The target is a bacterial protein of the TIGR00300 family. The site is built from helices and adjoining loops, with an exposed methionine and phenylalanine flanked by polar and charged residues.

Target sequence: MVGHQGVRVVPAQRATSGTDVFQLLNTNISAERPKGVLIREIARELEEARKSSGKILIVAGASVVHTGAAEYLVEMINGGYVDLIISGNALAVYDIENALFGTALGLNLERDGLSESGHENHLRAINVVRAAGGIARAVEAGTLTRGIMHACVKQKVDLLLTGSIRDDGPLPEVVTDSMEAQRLIREKIEDVRLALLMGTMFHSIAVANLLPGNVKTLAVDINPAVVAKLTDQQTFRALGLVTDIEPFMRELTECLKTLRKDAKISR

The binder is a nanobody, numbered sequentially along its chain, and starts as: EVQLVESGGGQVETGGSLRLSCQASGSIFGIEFMAWFRQRPGKEREFVATIDWSSNSTTYGSSVKGRFTISRDNAKSTVYLQMNSLKPEDTAVYYCYAVTDEDGSWGQGTQVTVSS

In silico complex, binder last:
């Protein structure tokens, strides 16, 4: 029976010198930590990873856009905290739809409820990217000017989009063959040192099954059953956090800003 | 894509019951979990209940365990939330959520108001 021990972490103590938050979980002790302390420790891990030669991987689900957290991921990309994003068609299209039309599959992200044209905007976003010849070309042409996909192009973040056979007309960049997707994931994750798995079970499981056991991995989802499944991949350095994506990302980026200000002062 | 439509919300007195429904449509064969979440006034969205679509295993939030029951009707692609012994602190917008083999989808929410 696997679940809540590795699903939710409430810190009982700070990591000691030479020990990080991920190593404490490998002791099989279910520790309860205040969320804010854990997020601060994750921010320090991200700052250390940013300064090193290894890669920081984000696996992000459409929930990042749906919860209004896209701006925080953009901040992380612009700050140099993201080297690789692995996701699917849904994240990319919702992000682009929001950038172009202010909706995400029938949801008005300004909290006005379902837009009458929201489903149409989803399809229009796909067609805009197809007409441009891809996401990068849409950015180069000035058609796509904000959002996660835009930030990835501008900051040259490596982006892998994979999909299932159930996609209704994916973006040109989406890898739809499952064997090819797995091959590409294996190639891109070789140098990853830190991975954040946020708001998607499907892509997170696919990646977690392939990550080496020495990679520091945080799984974040509002659904504790999803977090339980992700941490059940038997990664020695996996940490689970049950929380809504938006407050997590907001607090994380605030911590990162603080760390950047301290670094500038000491330079 | 999976579309979710919630129904069954409304106003009820303390101690009463409501049954919420969430019907899924579209690309439904990829659903791994169906879940209910809620957002109380001025609070962060919180987990209420989930059902694993393959095993029918259920998990509940601590504040609702023993009072709420999540269930499913496979033929209708519908998940239910039976809410019994309702309290004023259960007043919230209740959201249906589907975790799929590609990504997740949210419903628009249905208001539940529990009066004293």
């Amino acid at each position: 029976m696997v679940g809540h021990q590795g699903v939710r972490v409430v810190p009982a103590q700070r990591a000691t010198s030479g020990t990080d938050v991920f190593q404490l979980l490998n002791t099989n002790i279910s520790a309860e930590r205040p969320k804010g302390v854990l997020i601060r420790e994750i921010a320090r891990e991200l700052e250390e990873a940013r300064k090193s030669s290894g890669k920081i991987l984000i696996v992000a689900g459409a929930s990042v856009v749906h919860t209004g957290a896209a701006e925080y991921l953009v901040e992380m990309i612009n700050g140099g905290y993201v080297d690789l994003i692995i996701s699917g068609n849904a994240l990319a299209v919702y992000d682009i739809e929001n950038a172009l039309f202010g909706t995400a599959l029938g949801l008005n992200l300004e909290r006005d409820g379902l837009s009458e044209s929201g489903h149409e905007n989803h399809l229009r976003a796909i067609n805009v990217v197809r007409a441009a010849g891809g996401i990068a070309r849409a950015v180069e042409a000035g058609t796509l000017t904000r959002g996660i996909m835009h930030a990835c192009v501008k900051q040259k973040v490596d982006l892998l989009l994979t999909g299932s056979i159930r996609d209704d007309g994916p973006l040109p960049e989406v890898v739809t063959d499952s064997m090819e997707a797995q091959r590409l994931i294996r190639e891109k994750i070789e140098d990853v040192r830190l991975a954040l798995l946020m708001g998607t079970m499907f892509h997170s499981i696919a990646v977690a099954n392939l990550l080496p056991g020495n990679v520091k991995t945080l799984a974040v989802d509002i659904n504790p059953a999803v977090v339980a499944k992700l941490t059940d991949q038997q990664t020695f350095r996996a940490l689970g956090l049950v929380t809504d994506i938006e407050p997590f990302m907001r607090e994380l980026t605030e911590c990162l800003k603080t760390l950047r200000k301290d670094a500038k002062i000491s330079r | 894509e999976v579309q979710l439509v919630e129904s069954g919300g409304g106003q009820v007195e303390t101690g009463g019951s409501l049954r919420l429904s969430c019907q899924a449509s579209g690309s439904i064969f990829g659903i791994e979990f169906m879940a209910w979440f809620r957002q109380r006034p001025g609070k962060e969205r919180e987990f209420v209940a989930t059902i694993d679509w393959s095993s029918n295993s259920t998990t509940y939030g601590s504040s609702v365990k023993g009072r709420f029951t999540i269930s499913r009707d496979n033929a209708k692609s519908t998940v239910y939330l039976q809410m019994n012994s309702l309290k004023p602190e259960d007043t919230a917008v209740y959201y249906c959520y589907a975790v799929t083999d590609e990504d997740g989808s949210w419903g628009q929410g249905t208001q539940v108001t529990v009066s004293s």

All structures and binding effects here are inferred by computation, not observed. At the start, the binder's Phe33 lies against target Met201, Ala225, Val226 and Lys229, while its Phe37, Phe47 and Thr50 cover target Ile222 to Pro224. CDR3 reaches toward target Ala62 and Phe202.

## Mutant 1: Gly30Ala + Thr50Asp

Gly30Ala + Thr50Asp is predicted to be unfavorable compared with the starting design. Thr50 in CDR2 packs against and hydrogen-bonds to target Asn223, whereas Gly30 in CDR1 only grazes target Arg166. The mutant has no reliable pose. Burying a charge in place of threonine could be costly, but either edit might be responsible.

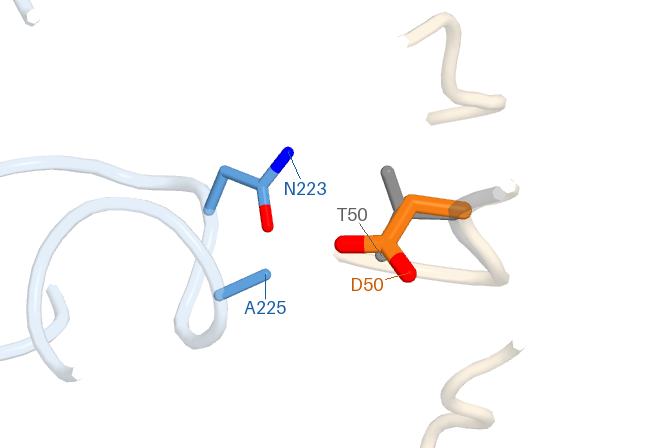
Thr50Asp laid onto the earlier pose near target Asn223 and Ala225, with the old side chain gray, the new one orange and target residues blue. Dashes in these pictures mark polar contacts in a single prediction; the description keeps to bonds found in a majority of the models.

## Mutant 2: Phe29Leu + Phe33Val

Predicted binding deteriorates after Phe29Leu + Phe33Val. Both positions are in CDR1: Phe29 merely brushes target Arg166, but Phe33 covers target Met201, Ala225, Val226 and Lys229. Valine is probably too short to span that largely nonpolar patch, though the model settles on no pose that would show it, and Phe29Leu may contribute.

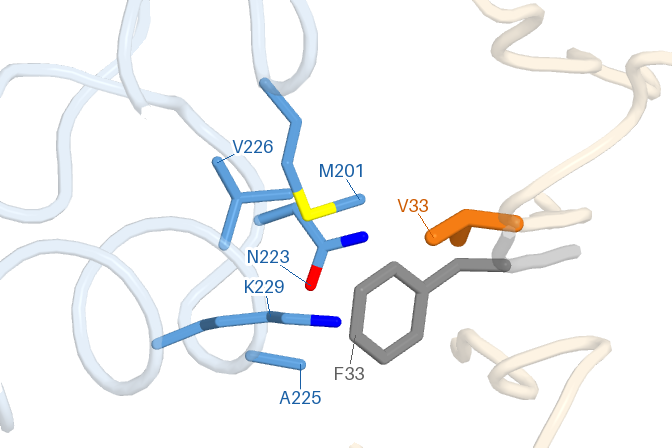
Phe33Val beside target Met201, Ala225, Val226 and Lys229.

## Mutant 3: Phe33His + Glu102Gln

Binding after Phe33His + Glu102Gln is computed to be weaker. Histidine keeps a ring at binder position 33, but a smaller, more polar one. Glutamine removes a CDR3 negative charge close to target Asp167, which should ease repulsion. With no trustworthy pose, the two effects cannot be separated.

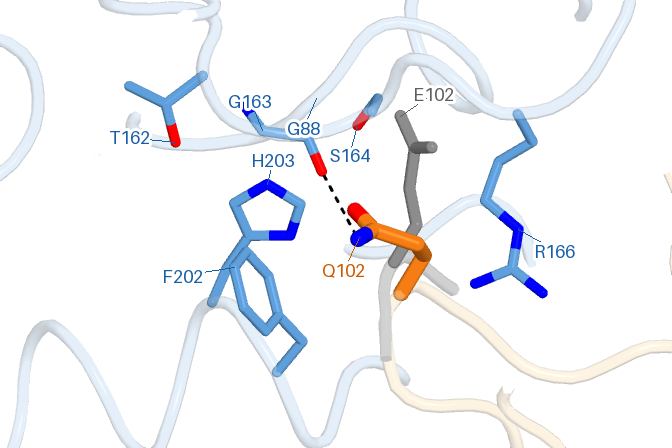
Glu102Gln near target Ser164, Arg166, Phe202 and His203.

## Mutant 4: Gly30Ser + Glu102Gln

Per the model, Gly30Ser + Glu102Gln moves binding downward. Again the pose is uncertain, this time with the binder's Phe33 intact. Glu102Gln is common to this mutant and the last, hinting that the carboxylate is useful despite nearby target Asp167. However, losing the flexibility of Gly30 could also matter. The starting design stays.

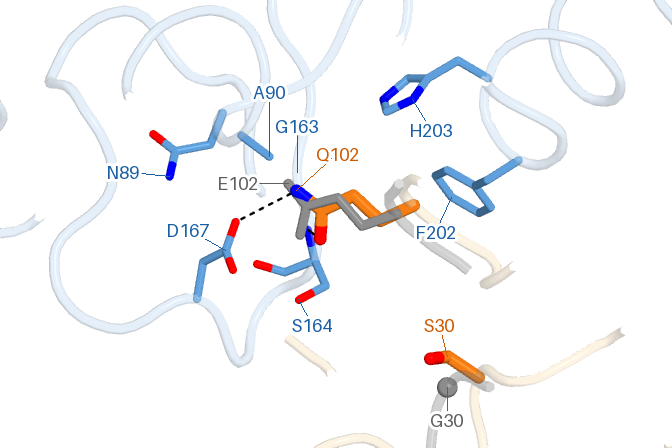
Glu102Gln + Gly30Ser, with target Asn89, Ala90, Ser164, Asp167 and His203.

## Mutant 5: Tyr97Trp

Swapped into the starting design, Tyr97Trp greatly boosts predicted binding. Tyr97, at the base of CDR3, has no lasting target contact, whereas tryptophan packs on target Asn223 and Val226. The larger ring plausibly fills space that tyrosine leaves open. The pose shifts, so the binder's Glu32 gains a salt bridge to target Lys229 and its Val99 leaves target Val226. This becomes the best design so far.

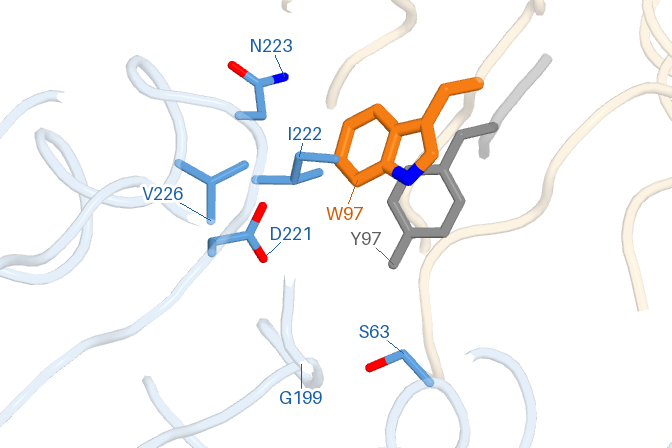
Tyr97Trp among target Asp221, Ile222, Asn223 and Val226.

## Mutant 6: Asn56Gly + Gly104Ile

Asn56Gly + Gly104Ile appears beneficial to predicted binding. CDR2 position 56 makes no steady contact either way, but Ile104 gives CDR3 a side chain that rests on target Ser63. In the adjusted pose, binder Trp97 reaches target Ile222, and binder Asp101 and Glu102 gain backbone hydrogen bonds to target Thr200 and Ala62, respectively. The salt bridge from binder Arg45 to target Asp244 is lost.

A better-seated CDR3 is a likely explanation, though neither edit is tested alone. Both are carried forward.

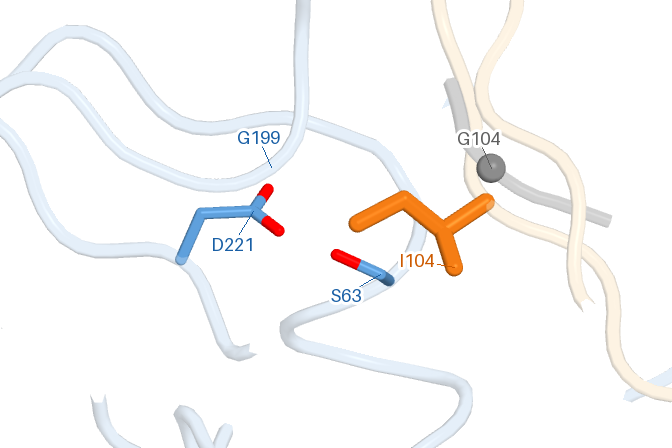
Gly104Ile near target Ser63, Gly199 and Asp221.

## Mutant 7: Gly26Asn + Glu102Tyr

Gly26Asn + Glu102Tyr comes out unfavorable in the prediction. Binder position 26 stays clear of the target. Glu102 now occupies a polar niche, hydrogen-bonding to target Ser164 and the backbones of Ala62 and Ala90, and packing on Ala90 and His203. Tyrosine lies instead on target Met201, Phe202 and Ile205, and the shifted binder loses the backbone bonds from Asp101 to target Thr200 and Phe202. The new hydrophobic packing apparently does not compensate.

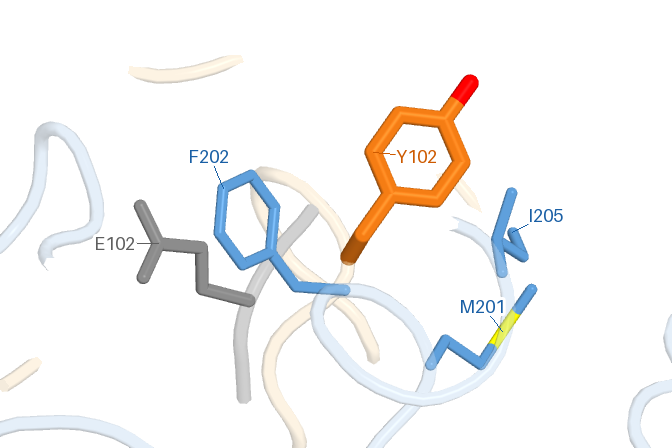
Glu102Tyr with target Met201, Phe202 and Ile205, the old binder laid onto the new pose.

## Mutant 8: Glu32Leu + Ile104Val

Modelled binding remains comparable after Glu32Leu + Ile104Val. Leu32 keeps the contact with target Met201 but cannot form the salt bridge to Lys229. The shorter Val104 only skims target Ser63, His66 and Gly199. CDR3 loses several backbone bonds as the pose moves, while its Glu102 picks up target Arg166 and the Asp167 backbone. These changes may offset each other, and neither edit is kept.

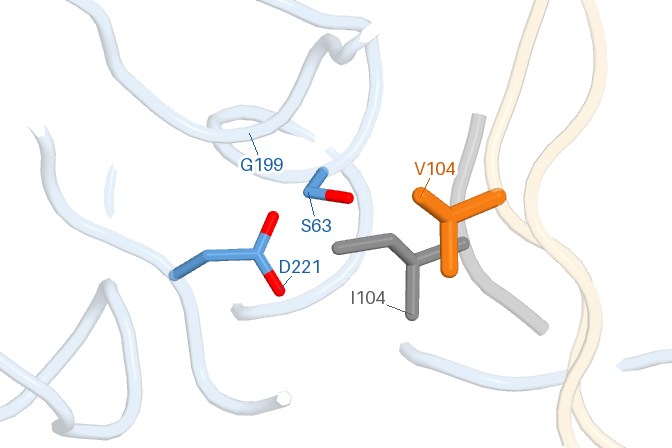
Ile104Val near target Ser63, Gly199 and Asp221.

## Mutant 9: Phe33Tyr

Binding after Phe33Tyr is predicted to be about the same. Tyrosine covers the same target residues as phenylalanine: Met201, Ala225, Val226 and Lys229. The six-membered ring seems to do the work, with the hydroxyl tolerated but adding no evident bond. Phe33 stays.

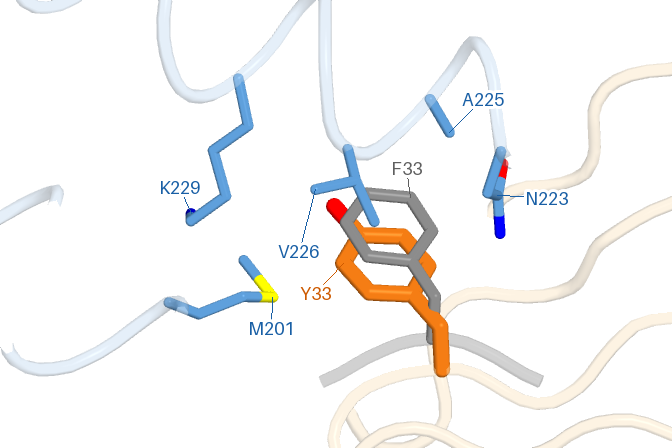
Phe33Tyr against target Met201, Ala225, Val226 and Lys229.

## Mutant 10: Glu102Ser

Per the model, Glu102Ser sends binding downward from the best design so far. Serine makes only fleeting contact with target Ser164 and Arg166, giving up glutamate's hold on Ala62, Ala90 and His203. The neighboring binder residues loosen too: Asp101 loses its bond to target Thr200, and Asp103 its packing on target Ala62. This single edit suggests that glutamate's reach and hydrogen bonds outweigh any repulsion from target Asp167.

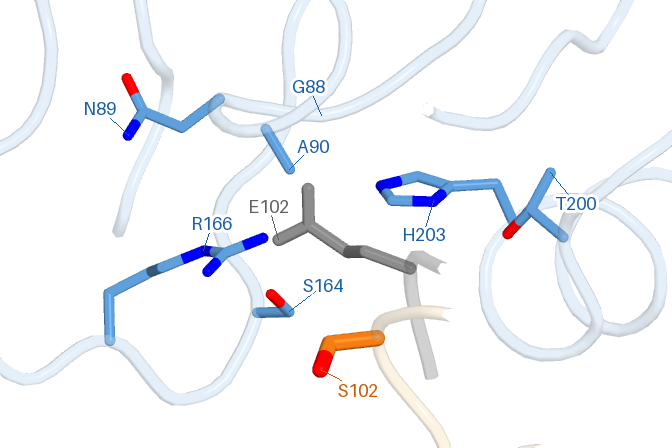
Glu102Ser near target Ala90, Ser164, Arg166 and His203.

## Mutant 11: Glu32Leu + Trp97Tyr

In the best design so far, Glu32Leu + Trp97Tyr severely impairs predicted binding. Leu32 again forfeits the salt bridge to target Lys229. Tyr97 hydrogen-bonds to target Asp221 and touches Ile222 and Asn223, but misses Val226. The pose slides, taking binder Phe33 off target Val226 and Lys229. Since Leu32 is tolerated in mutant 8 and Tyr97Trp helps on its own, losing tryptophan is probably the main cost.

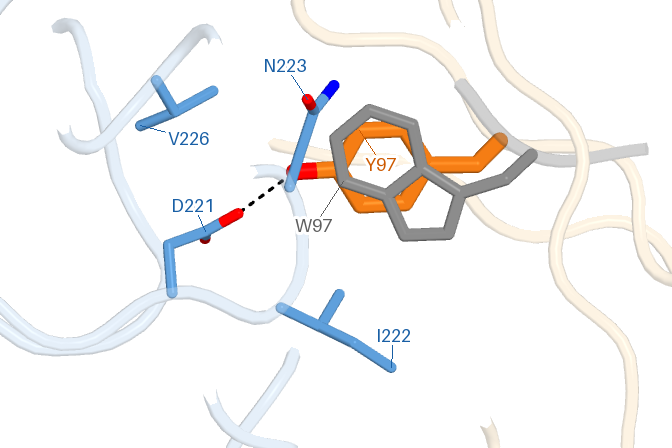
Trp97Tyr beside target Asp221, Ile222, Asn223 and Val226.

## Mutant 12: Glu32Trp + Ser54Arg

Glu32Trp + Ser54Arg appears, by computation, to benefit binding. Trp32 gives up the salt bridge but spreads over target Met201, Ile205 and Lys229, whose nonpolar carbons suit a broad ring. Binder Trp97 adds packing on target Asp221, and binder Thr100 gains a backbone bond with target Met201.

CDR2 position 54 has no persistent contact before or after. Trp32 therefore offers the more visible explanation, but an indirect effect of arginine cannot be excluded. Both edits join the best design so far.

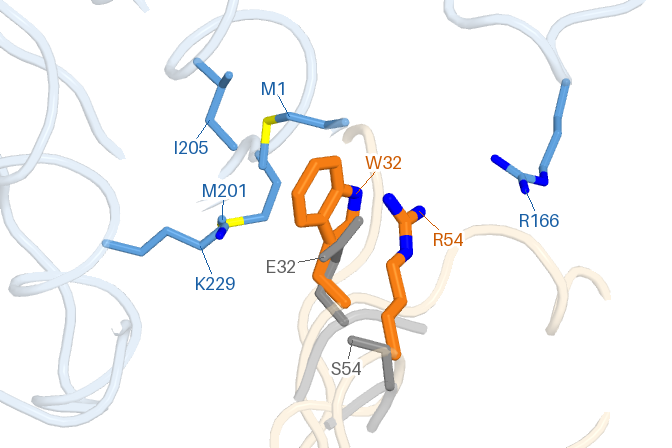
Glu32Trp + Ser54Arg, with target Arg166, Met201, Ile205 and Lys229.

## Mutant 13: Trp32Leu + Trp97Tyr

Trp32Leu + Trp97Tyr is predicted to be strongly unfavorable. Leu32 retains target Met201 but not Ile205 or Lys229. Tyr97 again hydrogen-bonds to target Asp221 and touches Asn223, while losing Ile222 and Val226. As the binder shifts, its Thr100 and Asp101 lose backbone bonds to target Met201 and Thr200. As in mutant 11, one new hydrogen bond seems a poor trade for broad ring packing.

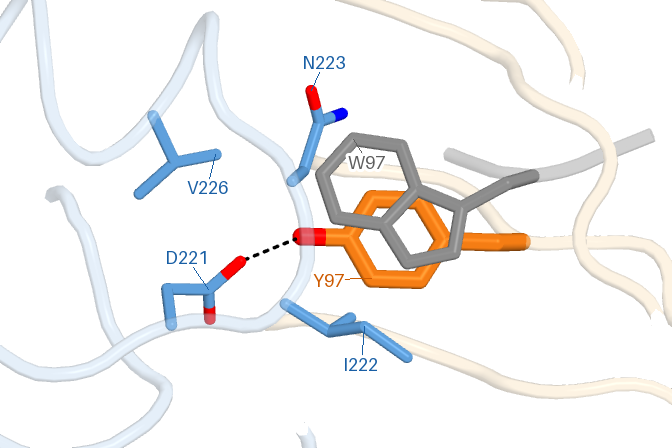
Trp97Tyr near target Asp221, Ile222, Asn223 and Val226.

## Mutant 14: Glu102Met + Asp103Leu

Computed binding deteriorates sharply after Glu102Met + Asp103Leu. In the best design so far, Glu102 hydrogen-bonds to the backbones of target Ala62, Asn89 and Ala90, and Asp103 to target His66 and the Ser63 backbone. Met102 only packs on target Ser164 and His203, while Leu103 scarcely reaches Ala62 and Ser63. Nonpolar side chains probably leave these polar groups without partners, although each edit's share is unknown.

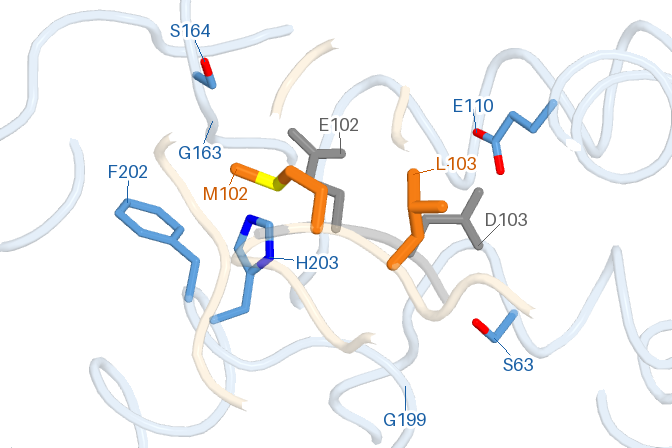
Glu102Met + Asp103Leu near target Ser63, Ser164, Phe202 and His203.

## Mutant 15: Thr59Ser + Glu102Asp

Binding after Thr59Ser + Glu102Asp is expected to be much weaker. CDR2 position 59 loses only a glancing contact with target Ala225. Asp102 keeps the charge, but contacts target Phe202 and His203 instead of bonding to the Asn89 and Ala90 backbone. The pose shifts, and binder Trp97 leaves target Asp221 and Val226. The likely lesson is that this niche needs length as well as charge.

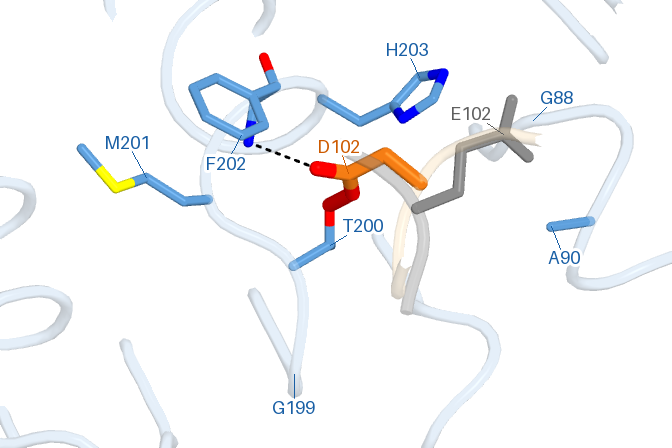
Glu102Asp near target Gly88, Ala90, Phe202 and His203.

## Mutant 16: Thr59Asp + Thr100Gly

Per the model, Thr59Asp + Thr100Gly moves binding neither up nor down. Asp59 drops the faint contact with target Ala225, and Gly100 preserves the bond to target Met201, which needs only backbone atoms. This tolerance at binder position 59 also points to Glu102Asp as the main problem in mutant 15. Neither edit is kept.

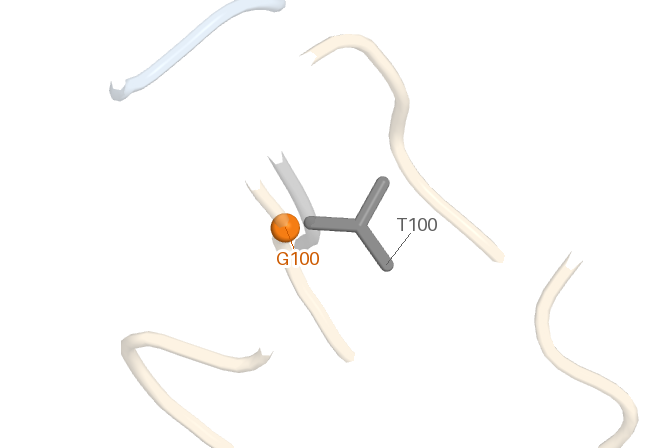
Thr100Gly, with no target residue close enough to be drawn.

## Mutant 17: Gly30Val + Asp101Phe

Introduced into the best design so far, Gly30Val + Asp101Phe impairs predicted binding. Binder position 30 has no steady contact in either form. Asp101 packs on target Phe202 and makes backbone bonds with Thr200, Met201 and Phe202. The mutant docks differently, placing Phe101 against target Glu45, Lys216 and Leu218, with a backbone bond to Leu239. Either edit could be reshaping a loop, and the contacts do not say which.

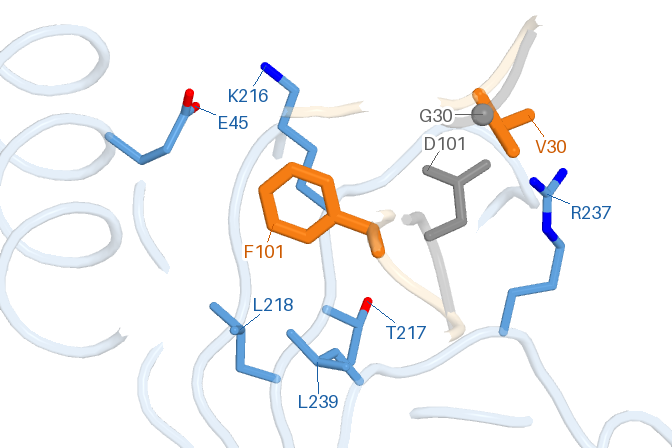
Asp101Phe + Gly30Val with target Glu45, Lys216, Leu218 and Leu239, the old binder laid onto the new pose.

## What the predictions favor

The overall best is mutant 12, carrying Glu32Trp + Ser54Arg + Asn56Gly + Tyr97Trp + Gly104Ile. It is predicted to bind far better than the start, with a confidently modelled interface.

Final sequence: EVQLVESGGGQVETGGSLRLSCQASGSIFGIWFMAWFRQRPGKEREFVATIDWRSGSTTYGSSVKGRFTISRDNAKSTVYLQMNSLKPEDTAVYYCWAVTDEDISWGQGTQVTVSS

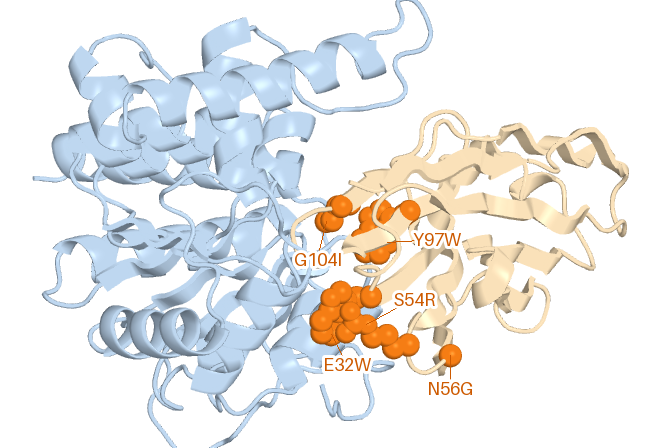
The final complex, with the target pale blue, the binder pale orange and side chains that differ from the start as orange spheres.

The predictions favor large aromatic side chains on the target's nonpolar surfaces. The clearest case is binder Trp97, over target Asp221 to Asn223 and Val226. Binder position 33 takes phenylalanine or tyrosine against target Ala225, Val226 and Lys229, and Trp32 is favored, with less certainty, over target Met201 and Ile205. The binder's Phe37, Phe47 and Thr50 complete the cover of target Ile222 to Pro224.

CDR3 needs more polar chemistry. The backbone of binder residues 100 and 101 bonds to target Thr200 through Phe202, Glu102 reaches the target's Asn89 and Ala90 backbone, and Asp103 engages target Ser63 and His66. Next to them, the binder's Ile104 supplies packing, with valine apparently tolerated.

The predictions argue against returning binder position 97 to tyrosine, or making Glu102 shorter, neutral or hydrophobic. On paired edits alone, they also discourage valine or histidine at 33, aspartate at 50, bulky nonpolar residues at 101 and 103, and replacing Gly30. The side chains at binder positions 59 and 100 appear to matter little.